Mutations in an antibody Fv against a Streptomyces acyl carrier protein

The target is acyl carrier protein from Streptomyces, possibly a single domain of it: MTSRDEVFDVLVQNLMQVNPALSPQDINGERSLVADLGLDSFARVELLVLAEETLGLARHVDPRSFIGARTLDDLVEQLMATELPTPVQR

The starting Fv, with VH and VL each numbered sequentially, is: VH: QVQLVQSGAEVRKPGASTKVSCKASGYTFTSSFIHWVRQAPGQGLEWMGIINPGNGRTTYAQKLQGRVTMTRDTSTSTVYMELSSLRSEDTAVYYCARAEIFEESYEPLPAYWGQGTLVTVSS VL: QSVLTQPSSVSGTPGQRVTISCSGSSSNIGSYDVNWYQQLPGTAPKLLIYGNNNRPSGVPDRFSGSKSGTSASLAISGLQSEDEADYYCAANGESVTTAVFGGGTKLTVL

Computed backbone of the complex, before any changes:
Amino acid sequence: MTSRDEVFDVLVQNLMQVNPALSPQDINGERSLVADLGLDSFARVELLVLAEETLGLARHVDPRSFIGARTLDDLVEQLMATELPTPVQR
Amino acid sequence: QVQLVQSGAEVRKPGASTKVSCKASGYTFTSSFIHWVRQAPGQGLEWMGIINPGNGRTTYAQKLQGRVTMTRDTSTSTVYMELSSLRSEDTAVYYCARAEIFEESYEPLPAYWGQGTLVTVSS
Amino acid sequence: QSVLTQPSSVSGTPGQRVTISCSGSSSNIGSYDVNWYQQLPGTAPKLLIYGNNNRPSGVPDRFSGSKSGTSASLAISGLQSEDEADYYCAANGESVTTAVFGGGTKLTVL
Repeated sequence: MTSRDEVFDVLVQNLMQVNPALSPQDINGERSLVADLGLDSFARVELLVLAEETLGLARHVDPRSFIGARTLDDLVEQLMATELPTPVQR
Repeated sequence: QVQLVQSGAEVRKPGASTKVSCKASGYTFTSSFIHWVRQAPGQGLEWMGIINPGNGRTTYAQKLQGRVTMTRDTSTSTVYMELSSLRSEDTAVYYCARAEIFEESYEPLPAYWGQGTLVTVSS
Repeated sequence: QSVLTQPSSVSGTPGQRVTISCSGSSSNIGSYDVNWYQQLPGTAPKLLIYGNNNRPSGVPDRFSGSKSGTSASLAISGLQSEDEADYYCAANGESVTTAVFGGGTKLTVL
């Protein structure tokens, strides 16, 4: 089973691909996606696509819930709520 | 104003390649996705793929996988669509279209369209 | 071989209300919002409806959209001769970065 920590780590790696100005020290679950992490609407769509690919999700996440999330922890919750297939190892 | 200006009409022989350009202006080029859609004479719209000009990532229609390549040049705000191993069935008007994400819809579907580029494949 | 099914043609007389249906599946219209495009002869498509039922600036309010389950509908009230065009529905397909189109509907104004 993919753990919450594994999902979080995937999002951190994907975030740094989407916004290369970010470093791991700037990223924690309480960060606002827009205000703290600098993600506009298209960047959040790209993050969703990368996360779905990296995690190998069995079904697509609802883009409204994902893109509308306020914090990184909210995104983790959205991904955990989606039915996950066999976990992807880091 | 958002504008997408495409390269001019082309005539190609079967087996050749074509590369259509789409120059964007009126917005931050790297901040939205570009779709490519084609339309054969008298036929409907067929989605070909999408590119994120910010990072170069692409997704292609499965039917065209292996024959289509989309690239971008951020210094000229231009995206390119290259289609190889052309057949007569590839004769079409090729459109680029900028995606938009509206307040109540988070789906990046085509919103602003280029004028189209006719590519004719003739033996 | 369009993924979304539209009637090939629809006709009406000036002043009438006409509808154009668009039928899909749980993997597209059932999961994602629907856009509609108008294509006048010899021109590029133009965005007509986004997010199922929203009109971009400049589109008259006689154009309206709706969605129920895996089907969508475009309605045109007060039909005018300049409405004669091809109309396409579209939605995301397997992900938010893919798109599928209907086969198109030719609207004839009699």

Every structure and binding effect described here is a computational prediction, not a measurement.

Trial 1. The predicted effect of VH R57→Y / VL S95→D on binding is strongly detrimental. In the starting design, VH R57 of CDR-H2 forms salt bridges with target E46 and E53 and packs against L50, while VL S95 of CDR-L3 only grazes target E52. The variant cannot be placed reliably on the target. Removing a positive charge and adding a negative one probably suits this acidic surface poorly, though the two effects cannot be separated. The starting Fv remains the working design.

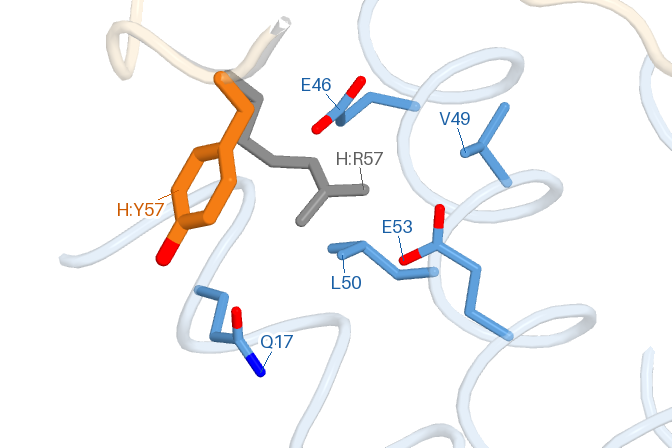
VH R57→Y, with the variant overlaid on the earlier pose near target E46, L50 and E53; the old side chain is gray, the new one orange and the target residues blue. These views use one predicted model apiece and draw its polar contacts as dashes; the description keeps to bonds found in a majority of the models.

Trial 2. In the VL T97→I variant, predicted recognition of the target is better. Both side chains at this CDR-L3 position rest on target V49, in a helix. Isoleucine keeps threonine's branching but replaces its hydroxyl with hydrocarbon, which likely makes a better partner for valine. The gain comes even though VH E104 loses a backbone hydrogen bond to target R64 and VL V96 loosens from target V45. This variant becomes the working design.

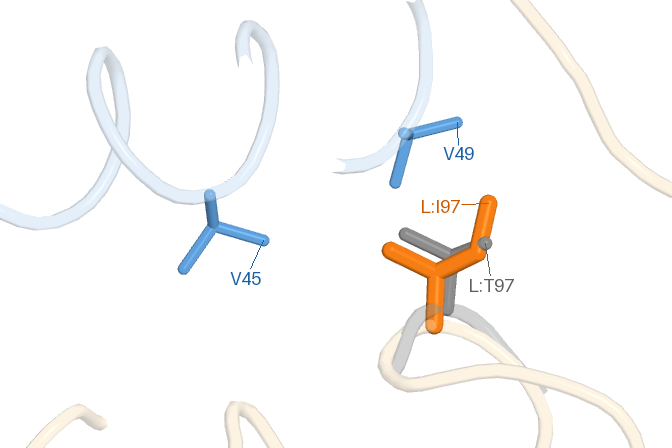
VL T97→I beside target V45 and V49.

Trial 3. Of the working design and the VH F33→L / VL S95→Q variant, the better predicted binder is the working design, by a wide margin. VH F33 in CDR-H1 lays its ring against target F42 and V45, whereas VL S95 just brushes target E52 and H60. No dependable pose emerges for the variant. Losing the ring is the more plausible cause, but this pair alone cannot establish that.

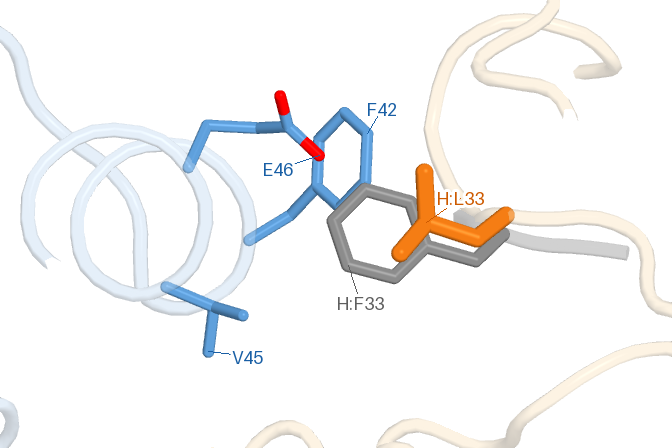
VH F33→L with target F42, V45 and E46.

Trial 4. The predicted effect of VH N52→S, judged against the working design, is neutral. The CDR-H2 asparagine hydrogen bonds to target E46, which the shorter serine hardly reaches. That bond appears dispensable, perhaps because VH N55 and VH R57 also engage the same carboxylate. The asparagine stays.

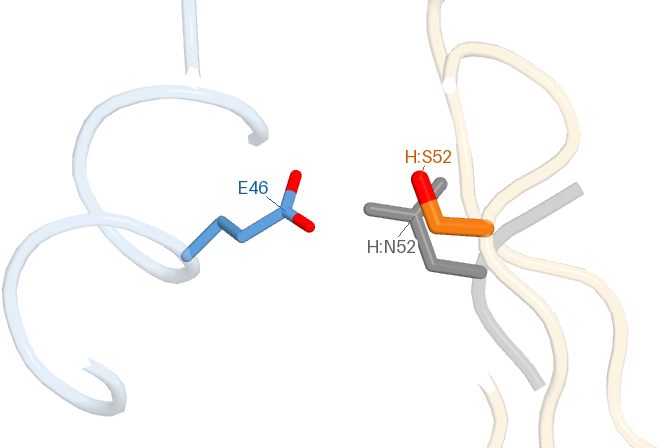
VH N52→S next to target E46.

Trial 5. The effect of VH E104→D on binding is computed to be neutral. In the working design this CDR-H3 glutamate makes only marginal contact with target R64. Aspartate keeps the charge on a shorter side chain and has no persistent contact, so there seems to be little to lose. The mutation is not kept.

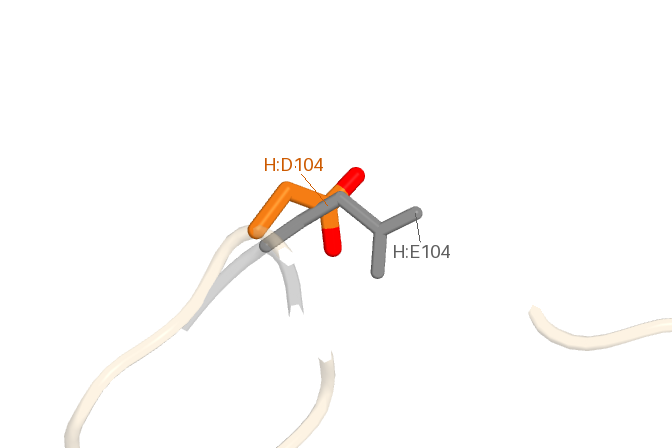
VH E104→D, with no target residue near enough to be drawn.

Trial 6. In the VL I97→R variant, modelled recognition of the target is poorer. Arginine still lies against target V49, as isoleucine does, and adds a salt bridge to E46; VH I101 also gains contact with target V45. The added contacts do not explain the decline. One possibility is that placing a long, charged side chain over nonpolar surface costs more than the bridge returns, which would fit isoleucine also outperforming threonine. The working design keeps VL I97.

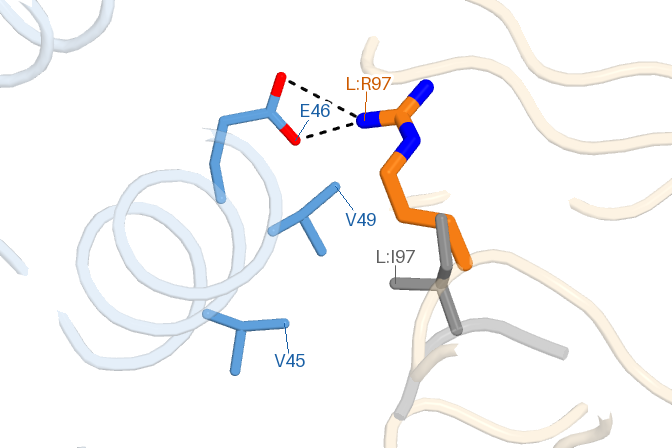
VL I97→R among target V45, E46 and V49.

Trial 7. Between the working design and the VL Y32→Q variant, neither is predicted to be the better binder. The CDR-L1 tyrosine packs against target P63, while glutamine only skims R59 and R64. VL E94 also loses its backbone hydrogen bond to target H60. Aromatic rings often pair well with proline, but this contact seems to carry little weight. The working design is unchanged.

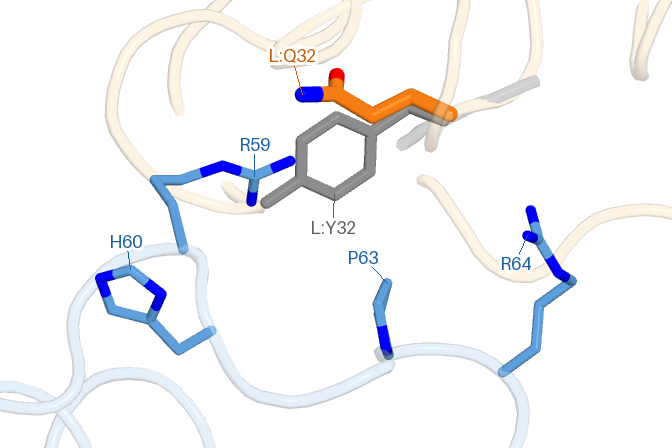
VL Y32→Q near target R59, H60, P63 and R64.

Trial 8. Judged against the working design, VL S95→Q has a neutral effect on predicted binding. Serine sits at the fringe of target E52 and H60, and the longer glutamine reaches a hydrogen bond with E53. That bond may merely replace one to water, and the mutation is not adopted. Since it is harmless alone, the large loss in trial 3 points to VH F33→L.

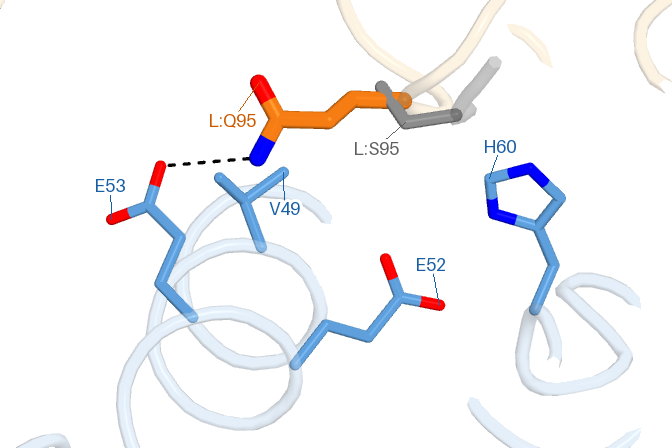
VL S95→Q with target V49, E52, E53 and H60.

Trial 9. The modelled effect of VL V96→D on binding is detrimental. This CDR-L3 valine lightly touches a nonpolar patch made of target V45, L48, V49 and P63. Aspartate brings a negative charge close to target E52, and VL Y32 comes away from target P63, although VH I101 gains contact with target V45. Charge repulsion and a poor match to the nonpolar surroundings are the likely costs. Valine is retained.

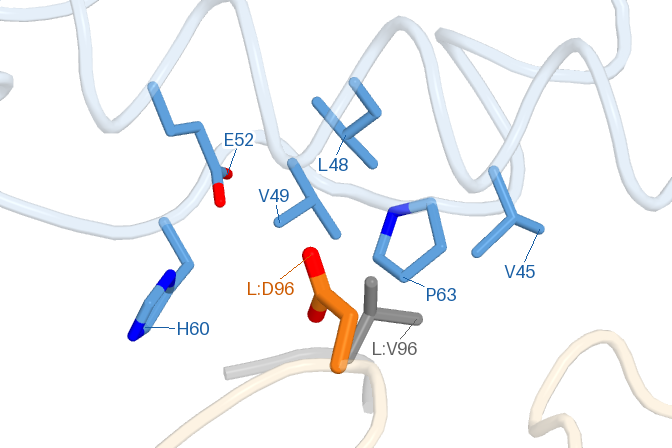
VL V96→D facing target V45, L48, V49, E52 and P63.

Trial 10. In the VH F33→M / VL Y32→W variant, recognition of the target is expected to be poorer. VH M33 packs against target E46 instead of F42 and V45, and VH N52 gains packing on E46 too. VL W32 keeps the tyrosine's contact with target P63 and extends to H60. Giving up the nonpolar contacts at VH 33 may outweigh the broader ring at VL 32, but neither mutation is tested alone. Neither is carried forward.

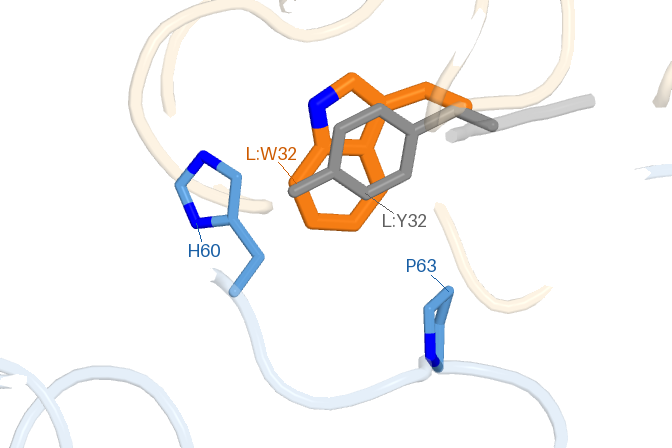
VL Y32→W beside target H60 and P63.

Trial 11. Of the working design and the VH F33→L / VL E94→G variant, the working design is by far the better predicted binder. The mutations remove the ring that meets target F42 and V45 and put a flexible glycine where CDR-L3 makes a backbone hydrogen bond to target H60. The variant finds no reliable pose. Glycine may contribute, but VH L33 is shared with trial 3, again suggesting that leucine cannot stand in for the ring.

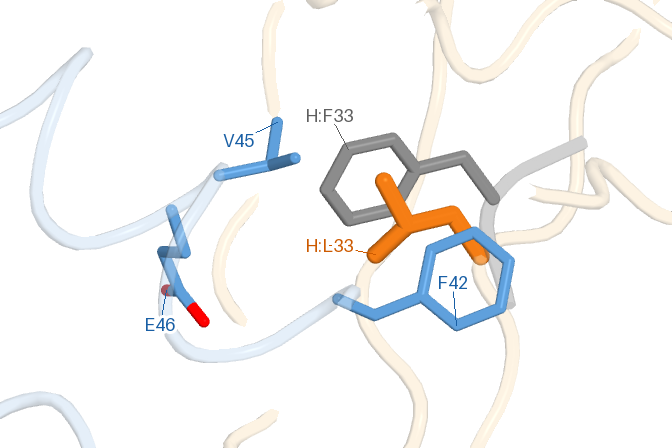
VH F33→L alongside target F42, V45 and E46.

Trial 12. The predicted effect of VH F33→Y, relative to the working design, is an improvement. Tyrosine preserves the packing on target F42 and V45 and adds a hydrogen bond to E46. Nearby, VH I101 gains contact with target V45 and VH Y106 with target P63, while VH S32 leaves target F42. The site seems to suit an aromatic ring with a polar tip, which serves both the nonpolar patch and the neighboring carboxylate. This variant is the new working design.

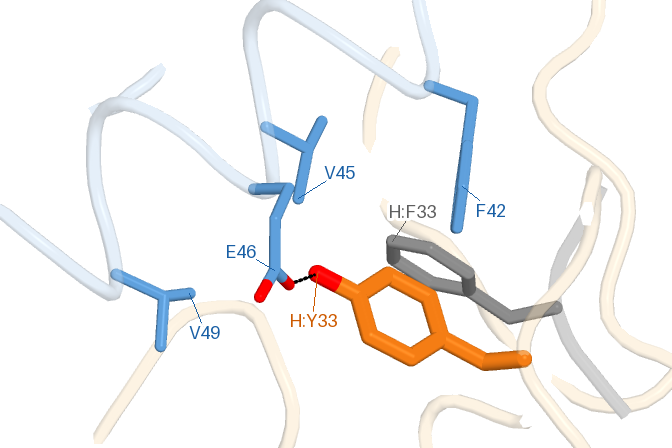
VH F33→Y with target F42, V45, E46 and V49.

Trial 13. The computed effect of VH A99→G / VH E107→Q on binding is favorable. Neither CDR-H3 residue holds a persistent target contact in the working design. Afterwards VH G99 still has none, VH Q107 grazes target P63, and VH Y106 loses its packing there. These contacts do not account for the gain. Glycine might let the loop settle differently, or removing a negative charge might help against an acidic target, but neither mutation can be credited alone. Both enter the working design.

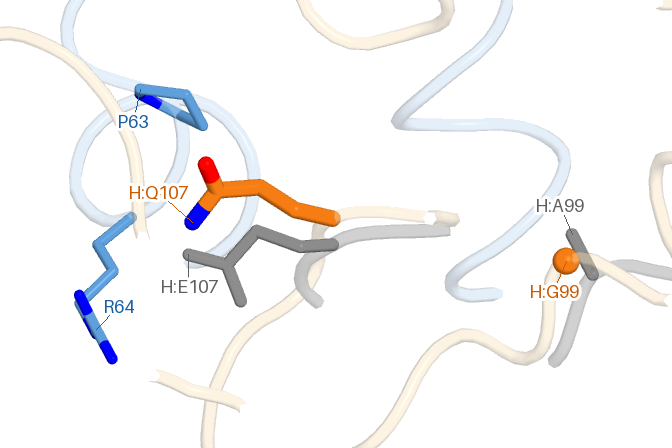
VH A99→G / VH E107→Q with target P63 and R64.

Trial 14. In the VL E94→S variant, predicted recognition of the target is intact. Both residues make the backbone hydrogen bond to target H60. A main-chain bond need not depend on the side chain, which probably explains why glutamate can be shortened and neutralized here without consequence. The working design stays as it is.

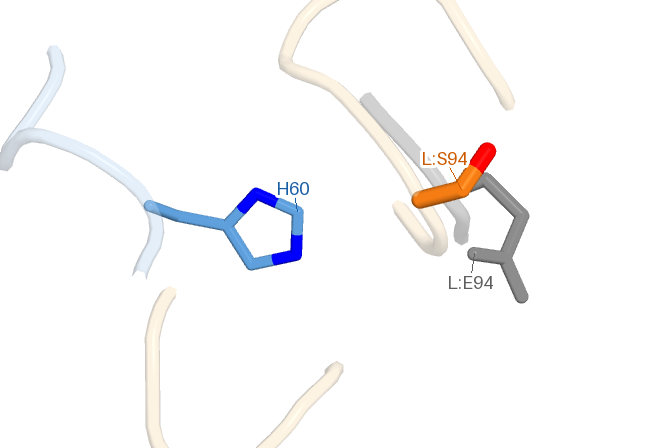
VL E94→S next to target H60.

Trial 15. Set against the VH Y33→I variant, the working design is predicted to be much the better binder. Isoleucine still touches target F42 but gives up tyrosine's packing on V45 and its hydrogen bond to E46. VH R57 also loses target L50 and the salt bridge to E53, and VH I101 loses target V45. New contacts from VH P108 to target F42 and from VL S95 to target V49 do not compensate. This single mutation supports the inference that VH 33 needs a flat ring, not merely a hydrophobic side chain. Tyrosine stays.

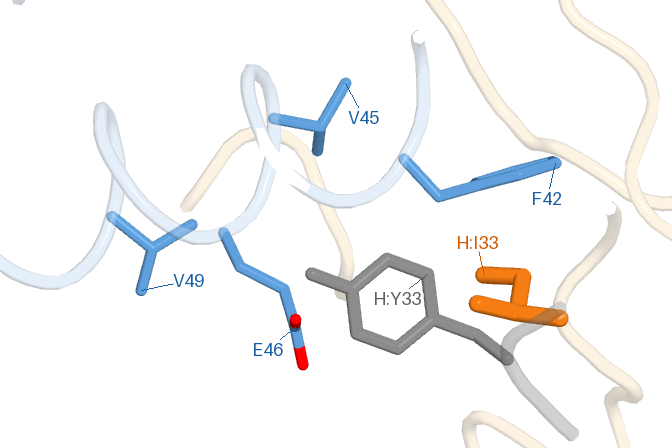
VH Y33→I among target F42, V45, E46 and V49.

Trial 16. Measured by the working design's standard, the predicted effect of VL V96→I is neutral. Valine now packs against target L48 and P63, and isoleucine keeps both while reaching V45. The patch apparently accepts either branched nonpolar residue, unlike aspartate, but does not reward the extra carbon. The mutation is not carried forward.

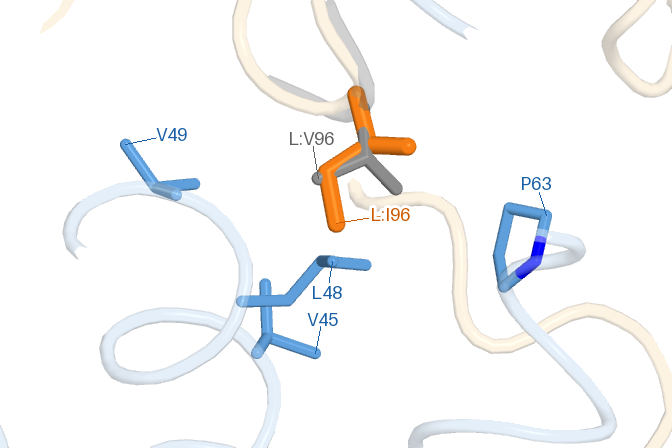
VL V96→I against target V45, L48, V49 and P63.

Trial 17. The expected effect of VL D33→E on binding is neutral. Aspartate and glutamate at this CDR-L1 position both form a salt bridge with target R64. The flexible arginine can presumably meet a carboxylate at either length. The working design retains aspartate.

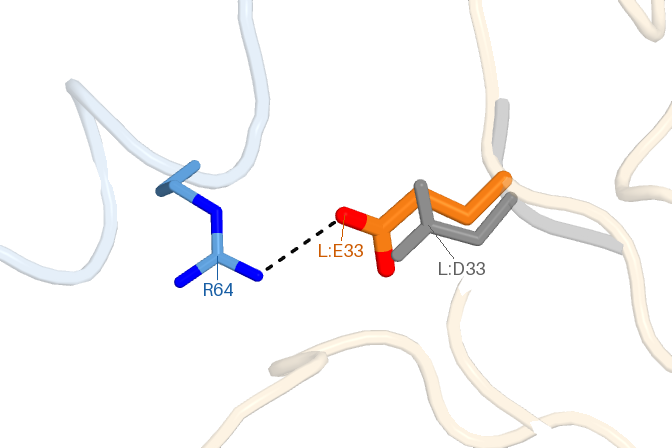
VL D33→E beside target R64.

Trial 18. In the VH N55→R / VH P108→L variant, predicted recognition of the target is poorer. VH N55 in CDR-H2 hydrogen bonds to target E46, whereas arginine only brushes Q17 and E46. In CDR-H3, leucine keeps proline's contact with target V45 and adds F42, and VH Y106 regains target P63. However, VH Y33 loses target V45, VH N52 loses target F42, and VH R57 loses its salt bridge to target E46. The larger side chains may displace well-placed neighbors, though their shares are unresolved. Neither is kept.

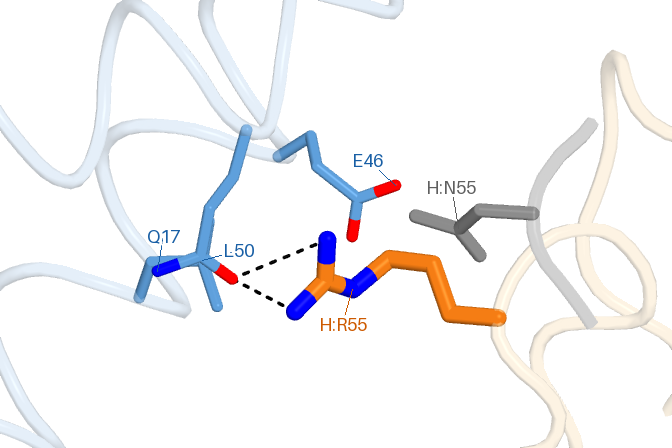
VH N55→R near target Q17, E46 and L50.

The best design overall comes from trial 13 and carries VH F33→Y / VH A99→G / VH E107→Q / VL T97→I. It is predicted to bind far better than the starting Fv, with moderate confidence in the modelled interface.

Its sequence is: VH: QVQLVQSGAEVRKPGASTKVSCKASGYTFTSSYIHWVRQAPGQGLEWMGIINPGNGRTTYAQKLQGRVTMTRDTSTSTVYMELSSLRSEDTAVYYCARGEIFEESYQPLPAYWGQGTLVTVSS VL: QSVLTQPSSVSGTPGQRVTISCSGSSSNIGSYDVNWYQQLPGTAPKLLIYGNNNRPSGVPDRFSGSKSGTSASLAISGLQSEDEADYYCAANGESVITAVFGGGTKLTVL

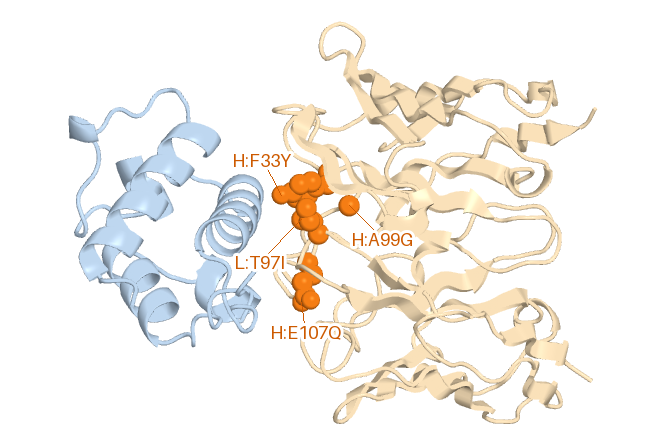
The whole final complex, with the target pale blue, the binder pale orange and the side chains that differ from the start as orange spheres.

Against this target, the predictions favor covering the helical nonpolar surface at F42, V45, L48 and V49 while pairing with the acids beside it. The clearest preference is an aromatic residue at VH 33, best as tyrosine, which packs on target F42 and V45 and hydrogen bonds to E46. VH I101 and VH P108 add to that packing. Branched nonpolar side chains suit CDR-L3: isoleucine at VL 97 over target V49, and valine or isoleucine at VL 96 against target L48 and P63.

Around this core, the favored design keeps VH N55 on target E46, VH R57 bridging target E46 and E53, and an acid at VL 33 facing target R64, although the need for each is not isolated. VH G99 and VH Q107 are favored as a pair. VH 52, VH 104, VL 32, VL 94 and VL 95 each tolerate the single substitution tried there.

The predictions argue against a nonaromatic residue at VH 33, an acid at VL 96 near target E52, and arginine at VL 97. They also caution against enlarging VH 55 and VH 108 together, or removing VH R57 while adding an acid at VL 95. An extra contact is not enough on its own: the favored side chains match the local surface and leave the packing around VH 33 in place.